Student: The target is a DNA alkylation repair protein from Bacillota.

Target sequence: MSSRPYLCPICRSNRTQFELVLRLARAVVKDPETGEITYESNQMELLDPPRGPEREVRCQRCGYTGVENLFVQAALRADRSRVPYRRTTR

Starting binder: SPDRERKERILALRVRLARMLERYIRNNRHLYKSEREKRELKRFLNREIDKFAAENRHVFKSDGEVREFQDIMEEAADIRADHILAQ

Backbone model:
Amino acid sequence: MSSRPYLCPICRSNRTQFELVLRLARAVVKDPETGEITYESNQMELLDPPRGPEREVRCQRCGYTGVENLFVQAALRADRSRVPYRRTTR
Amino acid sequence: SPDRERKERILALRVRLARMLERYIRNNRHLYKSEREKRELKRFLNREIDKFAAENRHVFKSDGEVREFQDIMEEAADIRADHILAQ
């Protein structure tokens, strides 16, 4: 569970409406000659960190999907920077 | 409405560019180890943002819209570069 704030780094206007993107695995058996699924488990395994890929967040306003930290860092930077000046080149 | 359609096209450009830059950083992070090299990456990404905006200039109604696009994408690229390079 995360109590960290979010801001979509792309639309820059959404702080509230996101989807947590879950990765689920379902076991299947494939017939190598026909390509058909001959068995499909009715159980799914959630693949989240640390055992799976880093969790992603989808902005419901613009559809951008990226790793959660990008949304957190966008929010934190915006909250610290109350002046209109942006970071420029490095 | 034309304004809404334009704004939607601009948001789509932001998403497309974000994905392009993310792919580059992910595939090339091994080339950017030192602090000098990380600064070079960020400068390179900013140049790519400028090129992309220029290639799509016709979508924007003004130089002000172009500058806003560049500002947003530069900040997003900086965040993404920091994230990937810290791993």
């Amino acid at each position: 569970m995360s109590s960290r704030p979010y801001l979509c780094p792309i639309c820059r206007s959404n702080r509230t409406q996101f989807e947590l993107v879950l990765r689920l695995a379902r076991a299947v058996v494939k017939d190598p000659e026909t390509g058909e699924i001959t068995y499909e488990s009715n159980q799914m395994e959630l693949l989240d960190p640390p055992r799976g890929p880093e969790r992603e967040v989808r902005c419901q306003r613009c559809g951008y999907t990226g790793v959660e930290n990008l949304f957190v860092q966008a929010a934190l930077r915006a909250d610290r920077s109350r002046v209109p000046y942006r970071r420029t080149t490095r | 409405s034309p304004d809404r359609e334009r704004k939607e096209r601009i948001l789509a450009l932001r998403v497309r560019l974000a994905r392009m830059l993310e792919r580059y950083i992910r595939n090339n992070r091994h080339l950017y180890k030192s602090e000098r090299e990380k600064r070079e990456l960020k400068r390179f990404l900013n140049r790519e943002i400028d090129k992309f905006a220029a290639e799509n200039r016709h979508v924007f109604k003004s130089d002000g819209e172009v500058r806003e696009f560049q500002d947003i994408m530069e900040e997003a690229a900086d965040i993404r570069a920091d994230h990937i390079l810290a791993q």

All structures and binding effects here are computed predictions, not measurements.

The first mutant changes the binder's arginine 19 to glutamate, glutamate 22 to valine, alanine 76 to methionine and aspartate 82 to methionine. Arg19 and Ala76 only graze the target, Glu22 hydrogen-bonds to target Tyr64, and Asp82 forms a salt bridge with target Arg77. What happens?

Tutor: Predicted affinity is far lower than for the start, and no reliable binding pose emerges. Removing two polar contacts may contribute.

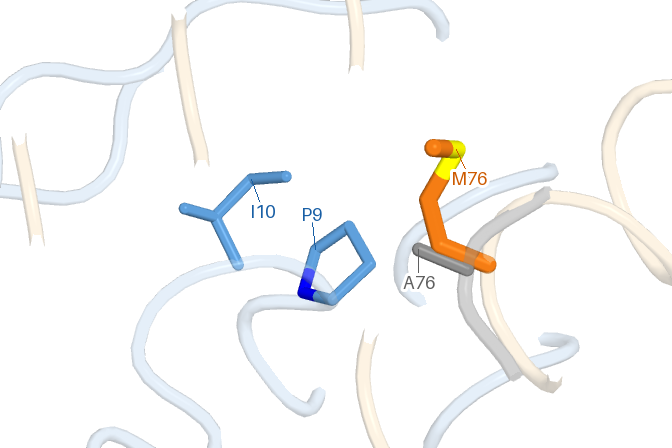
Alanine 76 to methionine near target Pro9 and Ile10, with the old side chain gray, the new one orange and target residues blue. In every panel, a dashed line is a polar contact in that particular model; the description keeps to bonds found in a majority of the models.

Student: What about leucine 11 to histidine, arginine 43 to tryptophan and aspartate 82 to arginine? Leu11 rests against target Cys11, Arg43 has no stable partner, and Asp82 pairs with target Arg77.

Tutor: It scores below the start, with an uncertain pose. Arg82 might repel target Arg77.

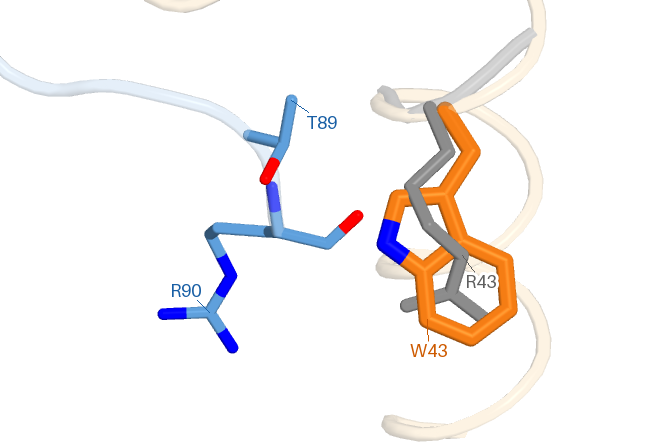
Arginine 43 to tryptophan, overlaid on the earlier pose, near target Thr89 and Arg90.

Student: And arginine 14 to leucine, valine 15 to leucine and glutamate 22 to arginine? Arg14 hydrogen-bonds to target Ile10's backbone, Val15 brushes target Ile10, Cys62 and Tyr64, and Glu22 bonds to that tyrosine.

Tutor: The predicted effect is strongly negative. The binder's placement is unclear, but leucine's side chain cannot supply Arg14's hydrogen bond.

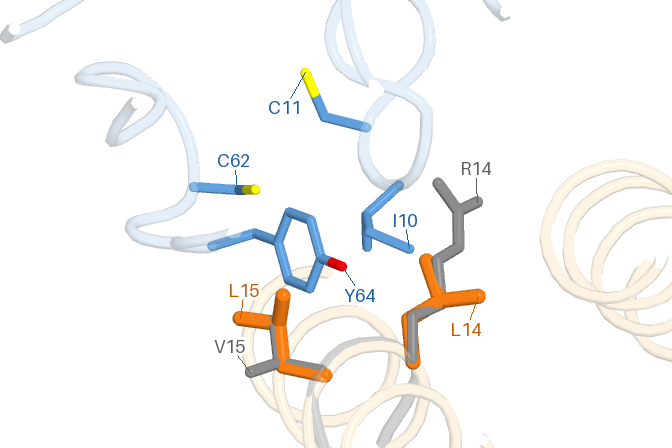
Arginine 14 and valine 15 to leucine, overlaid on the earlier pose, near target Ile10, Cys11, Cys62 and Tyr64.

Student: Next are leucine 11 to isoleucine, valine 15 to isoleucine and alanine 76 to leucine. Leu11 meets target Cys11, Val15 makes only light contact, and Ala76 skims target Pro9 and Ile10.

Tutor: Predicted affinity is higher, making this the current lead. In a shifted pose, Ile11 contacts target Ile10, Cys11 and Cys62, Ile15 meets target Cys62 and Tyr64, and Leu76 covers target Pro9, Ile10 and Leu70. Together they probably fill this hydrophobic patch better.

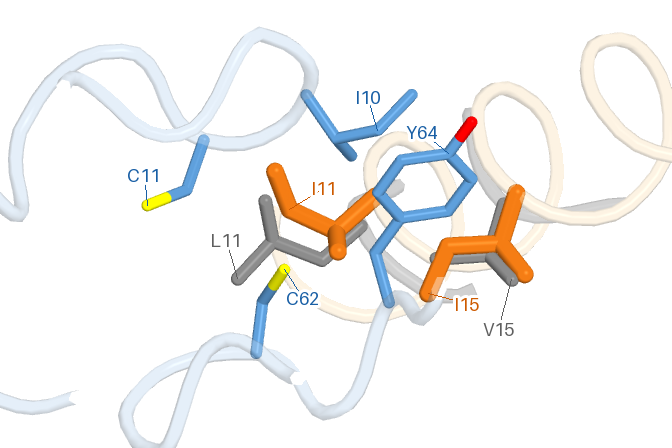
Leucine 11 and valine 15 to isoleucine, beside target Ile10, Cys11, Cys62 and Tyr64.

Student: From there, what of aspartate 78 to glutamate, isoleucine 79 to tryptophan and histidine 83 to serine? Asp78 pairs with target Arg77, Ile79 sits against target Leu70, Gln73, Ala74 and Arg77, and His83 hydrogen-bonds to target Glu54.

Tutor: It scores far below the current lead. Trp79 keeps the same neighbors, but the pose moves, Glu78 and Ser83 disengage, and Asp82 loses its salt bridge. Tryptophan may be too bulky here.

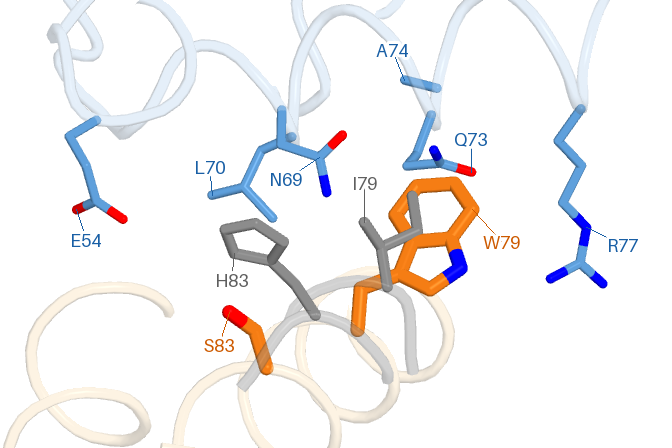
Isoleucine 79 to tryptophan and histidine 83 to serine, near target Glu54, Asn69, Leu70 and Arg77.

Student: How about alanine 18 to serine, leucine 76 to isoleucine and aspartate 78 to proline? Ala18 touches target Tyr64, Leu76 covers the hydrophobic patch, and Asp78 pairs with target Arg77.

Tutor: These are expected to hurt badly, and no dependable pose appears. Proline plausibly disrupts the binder's third helix.

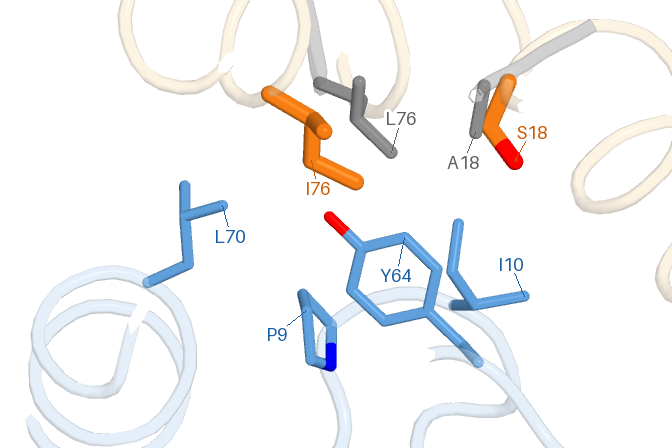
Leucine 76 to isoleucine and alanine 18 to serine, near target Pro9, Ile10, Tyr64 and Leu70.

Student: Consider isoleucine 15 to methionine, leucine 76 to phenylalanine, aspartate 78 to asparagine and isoleucine 79 to leucine. Ile15 and Leu76 lie on the hydrophobic patch, while Asp78 and Ile79 meet target Arg77.

Tutor: Predicted affinity is lower. Met15 and Phe76 still reach the patch, but Asn78 loses the salt bridge and Leu79 misses target Leu70 and Ala74, possibly loosening the hold on that target helix.

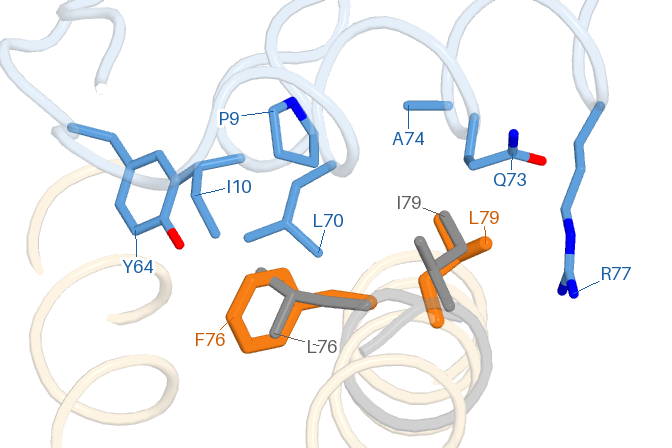
Isoleucine 79 to leucine and leucine 76 to phenylalanine, near target Pro9, Ile10, Tyr64, Leu70 and Arg77.

Student: What about isoleucine 11 to leucine, isoleucine 15 to valine and arginine 80 to isoleucine? Both isoleucines touch target Cys62, and Arg80 leans on target Val67.

Tutor: This mutant scores above the current lead and replaces it. The pose shifts, Leu11 and Val15 touch target Ile10, Ile80 meets target Leu70, and His83 regains a hydrogen bond to target Asn69. Since two mutations are reversions, nonpolar Ile80 is a plausible contributor, though it is never tested alone.

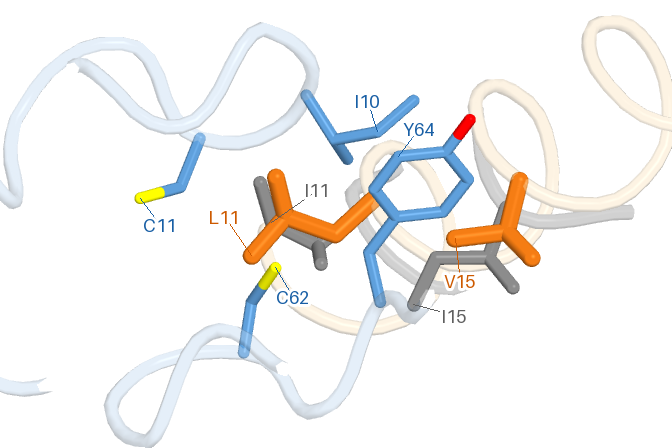
Isoleucine 11 to leucine and isoleucine 15 to valine, beside target Ile10, Cys11, Cys62 and Tyr64.

Student: Now take arginine 19 to phenylalanine, glutamate 22 to lysine, isoleucine 79 to leucine and aspartate 82 to alanine. Here Arg19 hydrogen-bonds to target Thr65's backbone, Glu22 grazes target Tyr64, and Ile79 and Asp82 engage target Arg77.

Tutor: Predicted affinity is much lower. Phe19 and Ala82 make no lasting contact, and Leu79 and His83 both lose target Leu70. These losses probably add up.

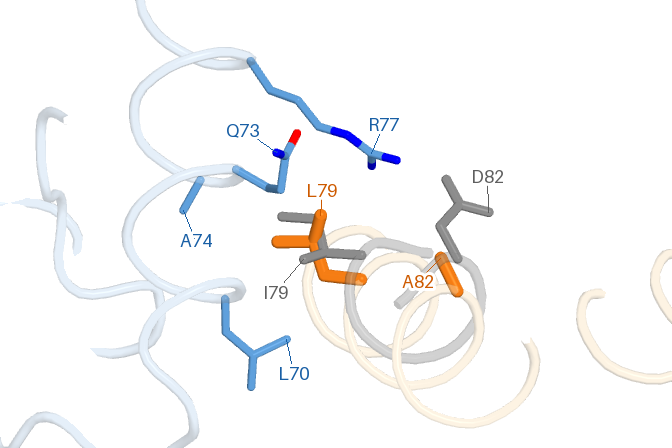
Isoleucine 79 to leucine and aspartate 82 to alanine, near target Leu70, Gln73, Ala74 and Arg77.

Student: And glutamate 22 to leucine, arginine 43 to lysine and glutamate 74 to leucine? Glu22 skims target Tyr64, Arg43 now touches target Thr89, and Glu74 pairs with target Arg87.

Tutor: The predicted effect is negative. None of the replacements holds a contact, and the missing salt bridge may matter.

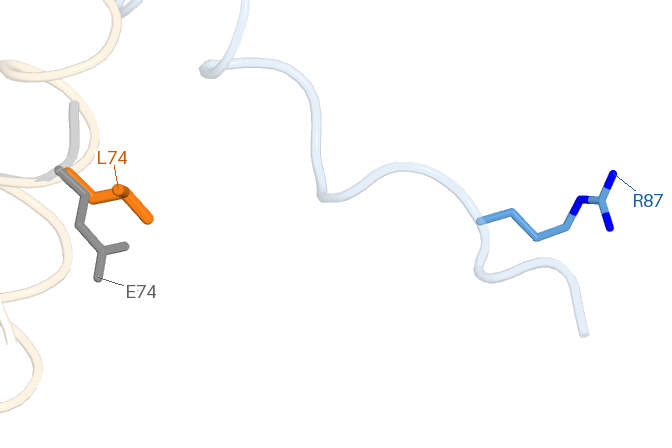
Glutamate 74 to leucine, near target Arg87.

Student: What follows from glutamate 22 to histidine, arginine 29 to lysine, glutamate 74 to arginine and leucine 76 to alanine? Glu22 and Arg29 make little or no contact, Glu74 pairs with target Arg87, and Leu76 rests on target Pro9.

Tutor: The mutant scores far below the current lead. The pose changes, Arg74 has no partner, and Ala76 hardly reaches the patch, suggesting losses in both charge pairing and packing.

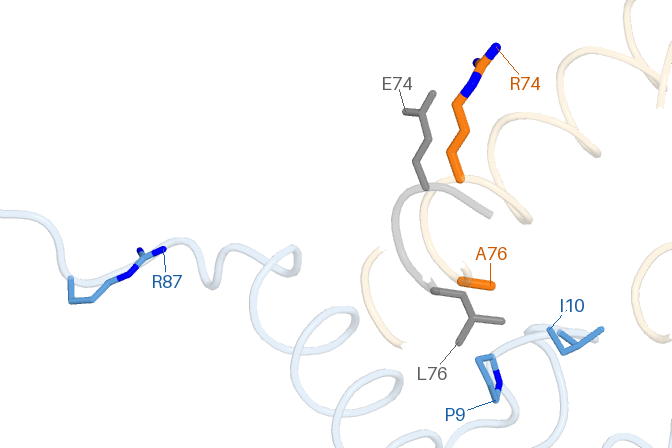
Leucine 76 to alanine and glutamate 74 to arginine, near target Pro9, Ile10 and Arg87.

Student: How about isoleucine 72 to leucine, glutamate 74 to glutamine and glutamate 75 to valine? Ile72 lies against target Arg12, and the glutamates pair with target Arg87 and Arg77, respectively.

Tutor: They are expected to hurt. Leu72 keeps its contact, so the two lost salt bridges are the likelier cause.

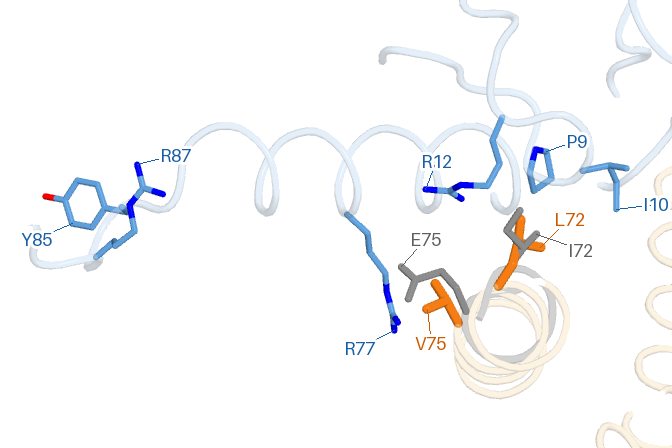
Isoleucine 72 to leucine and glutamate 75 to valine, near target Arg12, Arg77 and Arg87.

Student: Next come leucine 11 to isoleucine, asparagine 46 to glutamate, isoleucine 72 to valine and isoleucine 79 to leucine. Leu11 touches target Ile10 and Cys11, Asn46 grazes target Thr89, Ile72 meets target Arg12, and Ile79 sits on the target helix.

Tutor: Predicted affinity is about the same, so the current lead stays. Ile11 adds target Cys62 and Glu46 pairs with target Arg87, while Leu79 loses target Leu70 and Asp78 its salt bridge. Gains and losses may cancel.

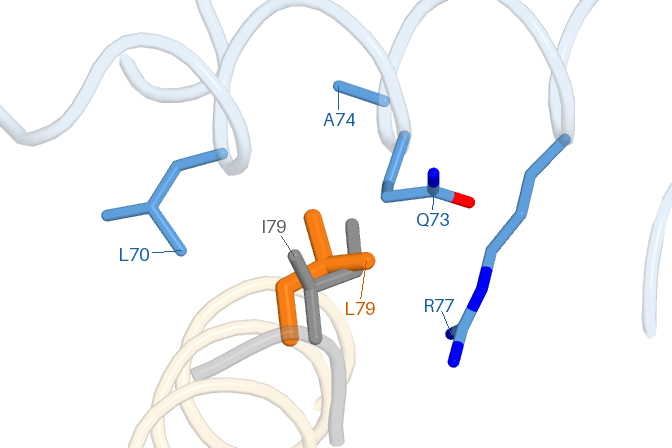
Isoleucine 79 to leucine, beside target Leu70, Gln73, Ala74 and Arg77.

Student: What of isoleucine 72 to leucine, isoleucine 80 to glutamate and glutamine 87 to glutamate? The isoleucines contact target Arg12 and Leu70, respectively, and Gln87 hydrogen-bonds to target Glu54.

Tutor: The predicted effect is sharply negative. Leu72 and Glu80 keep those neighbors, but binder Glu87 loses the bond. A charge against leucine and an acid near target Glu54 are both probably unfavorable.

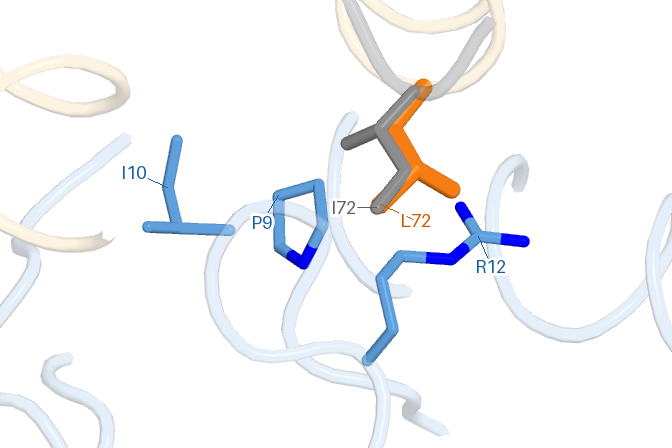
Isoleucine 72 to leucine, near target Pro9, Ile10 and Arg12.

Student: Suppose isoleucine 72, glutamate 74 and glutamate 75 all change to tryptophan. They contact target Arg12, Arg87 and Arg77, respectively.

Tutor: Predicted affinity is far lower. Trp72 and Trp75 find several contacts, but two salt bridges vanish and the altered pose brings binder Arg14 close to target Arg12. Extra bulk apparently cannot offset poorer charge matching.

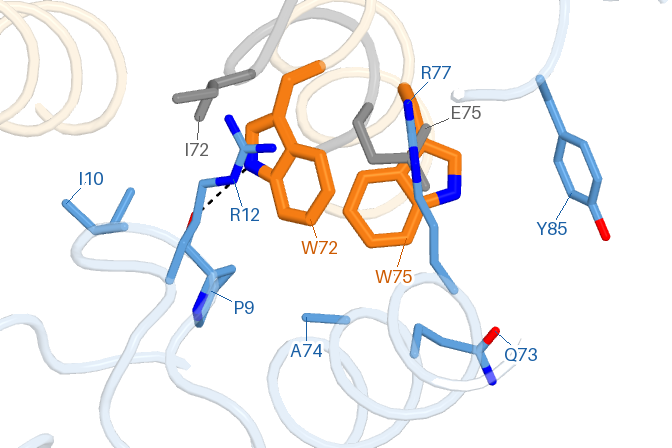
Isoleucine 72 and glutamate 75 to tryptophan, near target Pro9, Arg12, Gln73, Ala74 and Arg77.

Student: And arginine 43 to valine, aspartate 71 to phenylalanine, aspartate 78 to methionine and isoleucine 79 to valine? Arg43 touches target Thr89, the aspartates pair with target Arg87 and Arg77, and Ile79 lies along the target helix.

Tutor: That scores below the current lead. Both aspartate salt bridges go, Val43 loses contact and Val79 misses target Ala74, any of which could contribute.

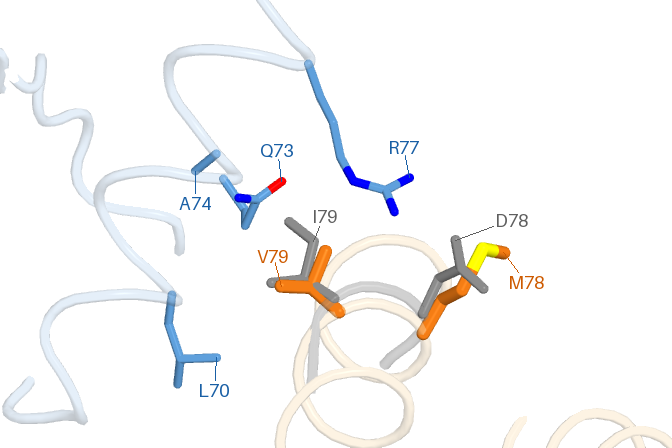
Isoleucine 79 to valine and aspartate 78 to methionine, near target Leu70, Gln73, Ala74 and Arg77.

Student: Consider arginine 14 to phenylalanine, glutamate 75 to alanine and isoleucine 79 to aspartate. Arg14 bonds to target Ile10's backbone, while Glu75 and Ile79 engage the target helix.

Tutor: These are expected to hurt greatly. The binder shifts, and Asp79 pairs with target Arg77 but leaves target Leu70 and Ala74. That seems poor compensation, with Arg14's hydrogen bond and Glu75's salt bridge also gone.

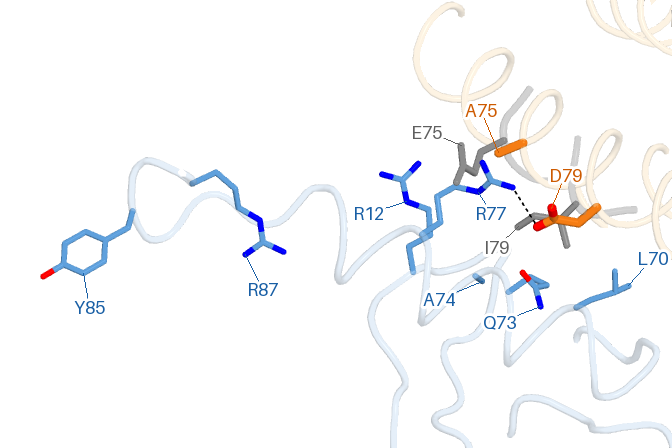
Isoleucine 79 to aspartate and glutamate 75 to alanine, near target Leu70, Gln73, Ala74 and Arg77.

Student: What about leucine 11 to isoleucine, valine 15 to isoleucine, glutamate 22 to aspartate and asparagine 56 to histidine? Leu11 touches target Ile10 and Cys11, Val15 touches target Ile10 and Tyr64, and the others make little or no contact.

Tutor: The predicted effect is positive, and this becomes the current lead. Both isoleucines keep those contacts and add target Cys62, while Asp22 and His56 have no stable partners. Fuller packing is the likely reason, though no mutation is isolated.

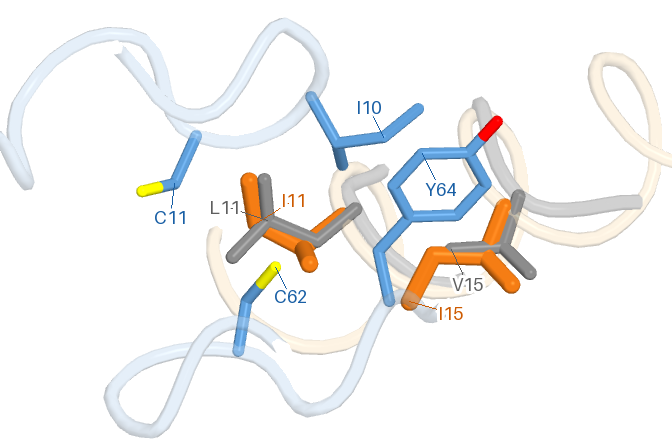
Leucine 11 and valine 15 to isoleucine, against target Ile10, Cys11, Cys62 and Tyr64.

Student: And arginine 14 to lysine, leucine 76 to phenylalanine and aspartate 82 to valine? Arg14 bonds to target Ile10's backbone, Leu76 covers target Pro9 and Ile10, and Asp82 pairs with target Arg77.

Tutor: Predicted affinity is lower. The hydrogen bond and salt bridge disappear. Phe76 adds target Tyr64, but Ile11 and Ile15 lose target Ile10, perhaps through crowding.

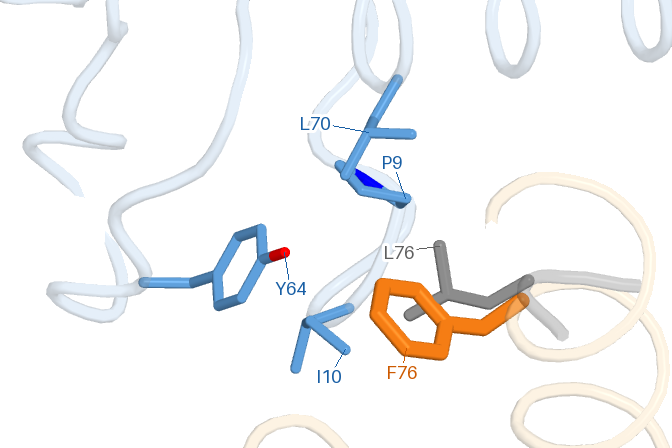
Leucine 76 to phenylalanine, near target Pro9, Ile10, Tyr64 and Leu70.

Student: Which design is best overall?

Tutor: The current lead, which scores far above the start and has a confidently predicted interface. It carries leucine 11 to isoleucine, valine 15 to isoleucine, glutamate 22 to aspartate, asparagine 56 to histidine, alanine 76 to leucine and arginine 80 to isoleucine.

Its sequence is: SPDRERKERIIALRIRLARMLDRYIRNNRHLYKSEREKRELKRFLNREIDKFAAEHRHVFKSDGEVREFQDIMEELADIIADHILAQ

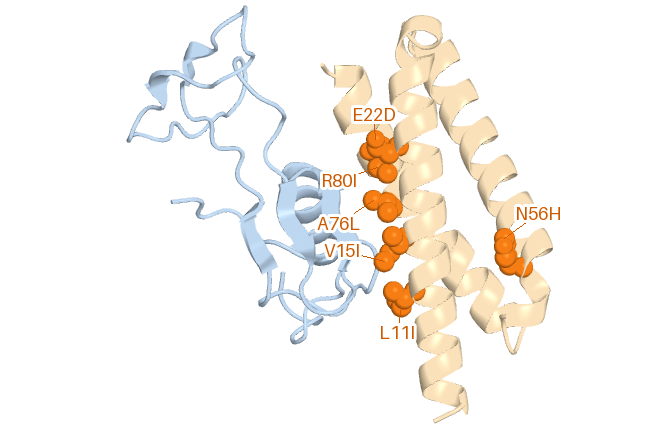
The final complex, with the target pale blue, the binder pale orange and side chains that differ from the start as orange spheres.

Student: What does this target want from a binder?

Tutor: The predictions favor medium-sized aliphatic side chains at the center: Ile11 and Ile15 on the target patch of Ile10, Cys11, Cys62 and Tyr64, Leu76 on target Pro9 and Ile10, and Ile79 and Ile80 on target Leu70. Around these, they favor Arg14 bonding to target Ile10's backbone, His83 bonding to target Glu54 and Asn69, and acids at binder positions 75, 78 and 82 facing target Arg77.

Because the mutations come in groups, individual preferences remain inferences. Still, the predictions argue against removing those acids or Glu74, putting acids at binder positions 79 or 80, placing proline in the third helix, or crowding the interface with large aromatic rings.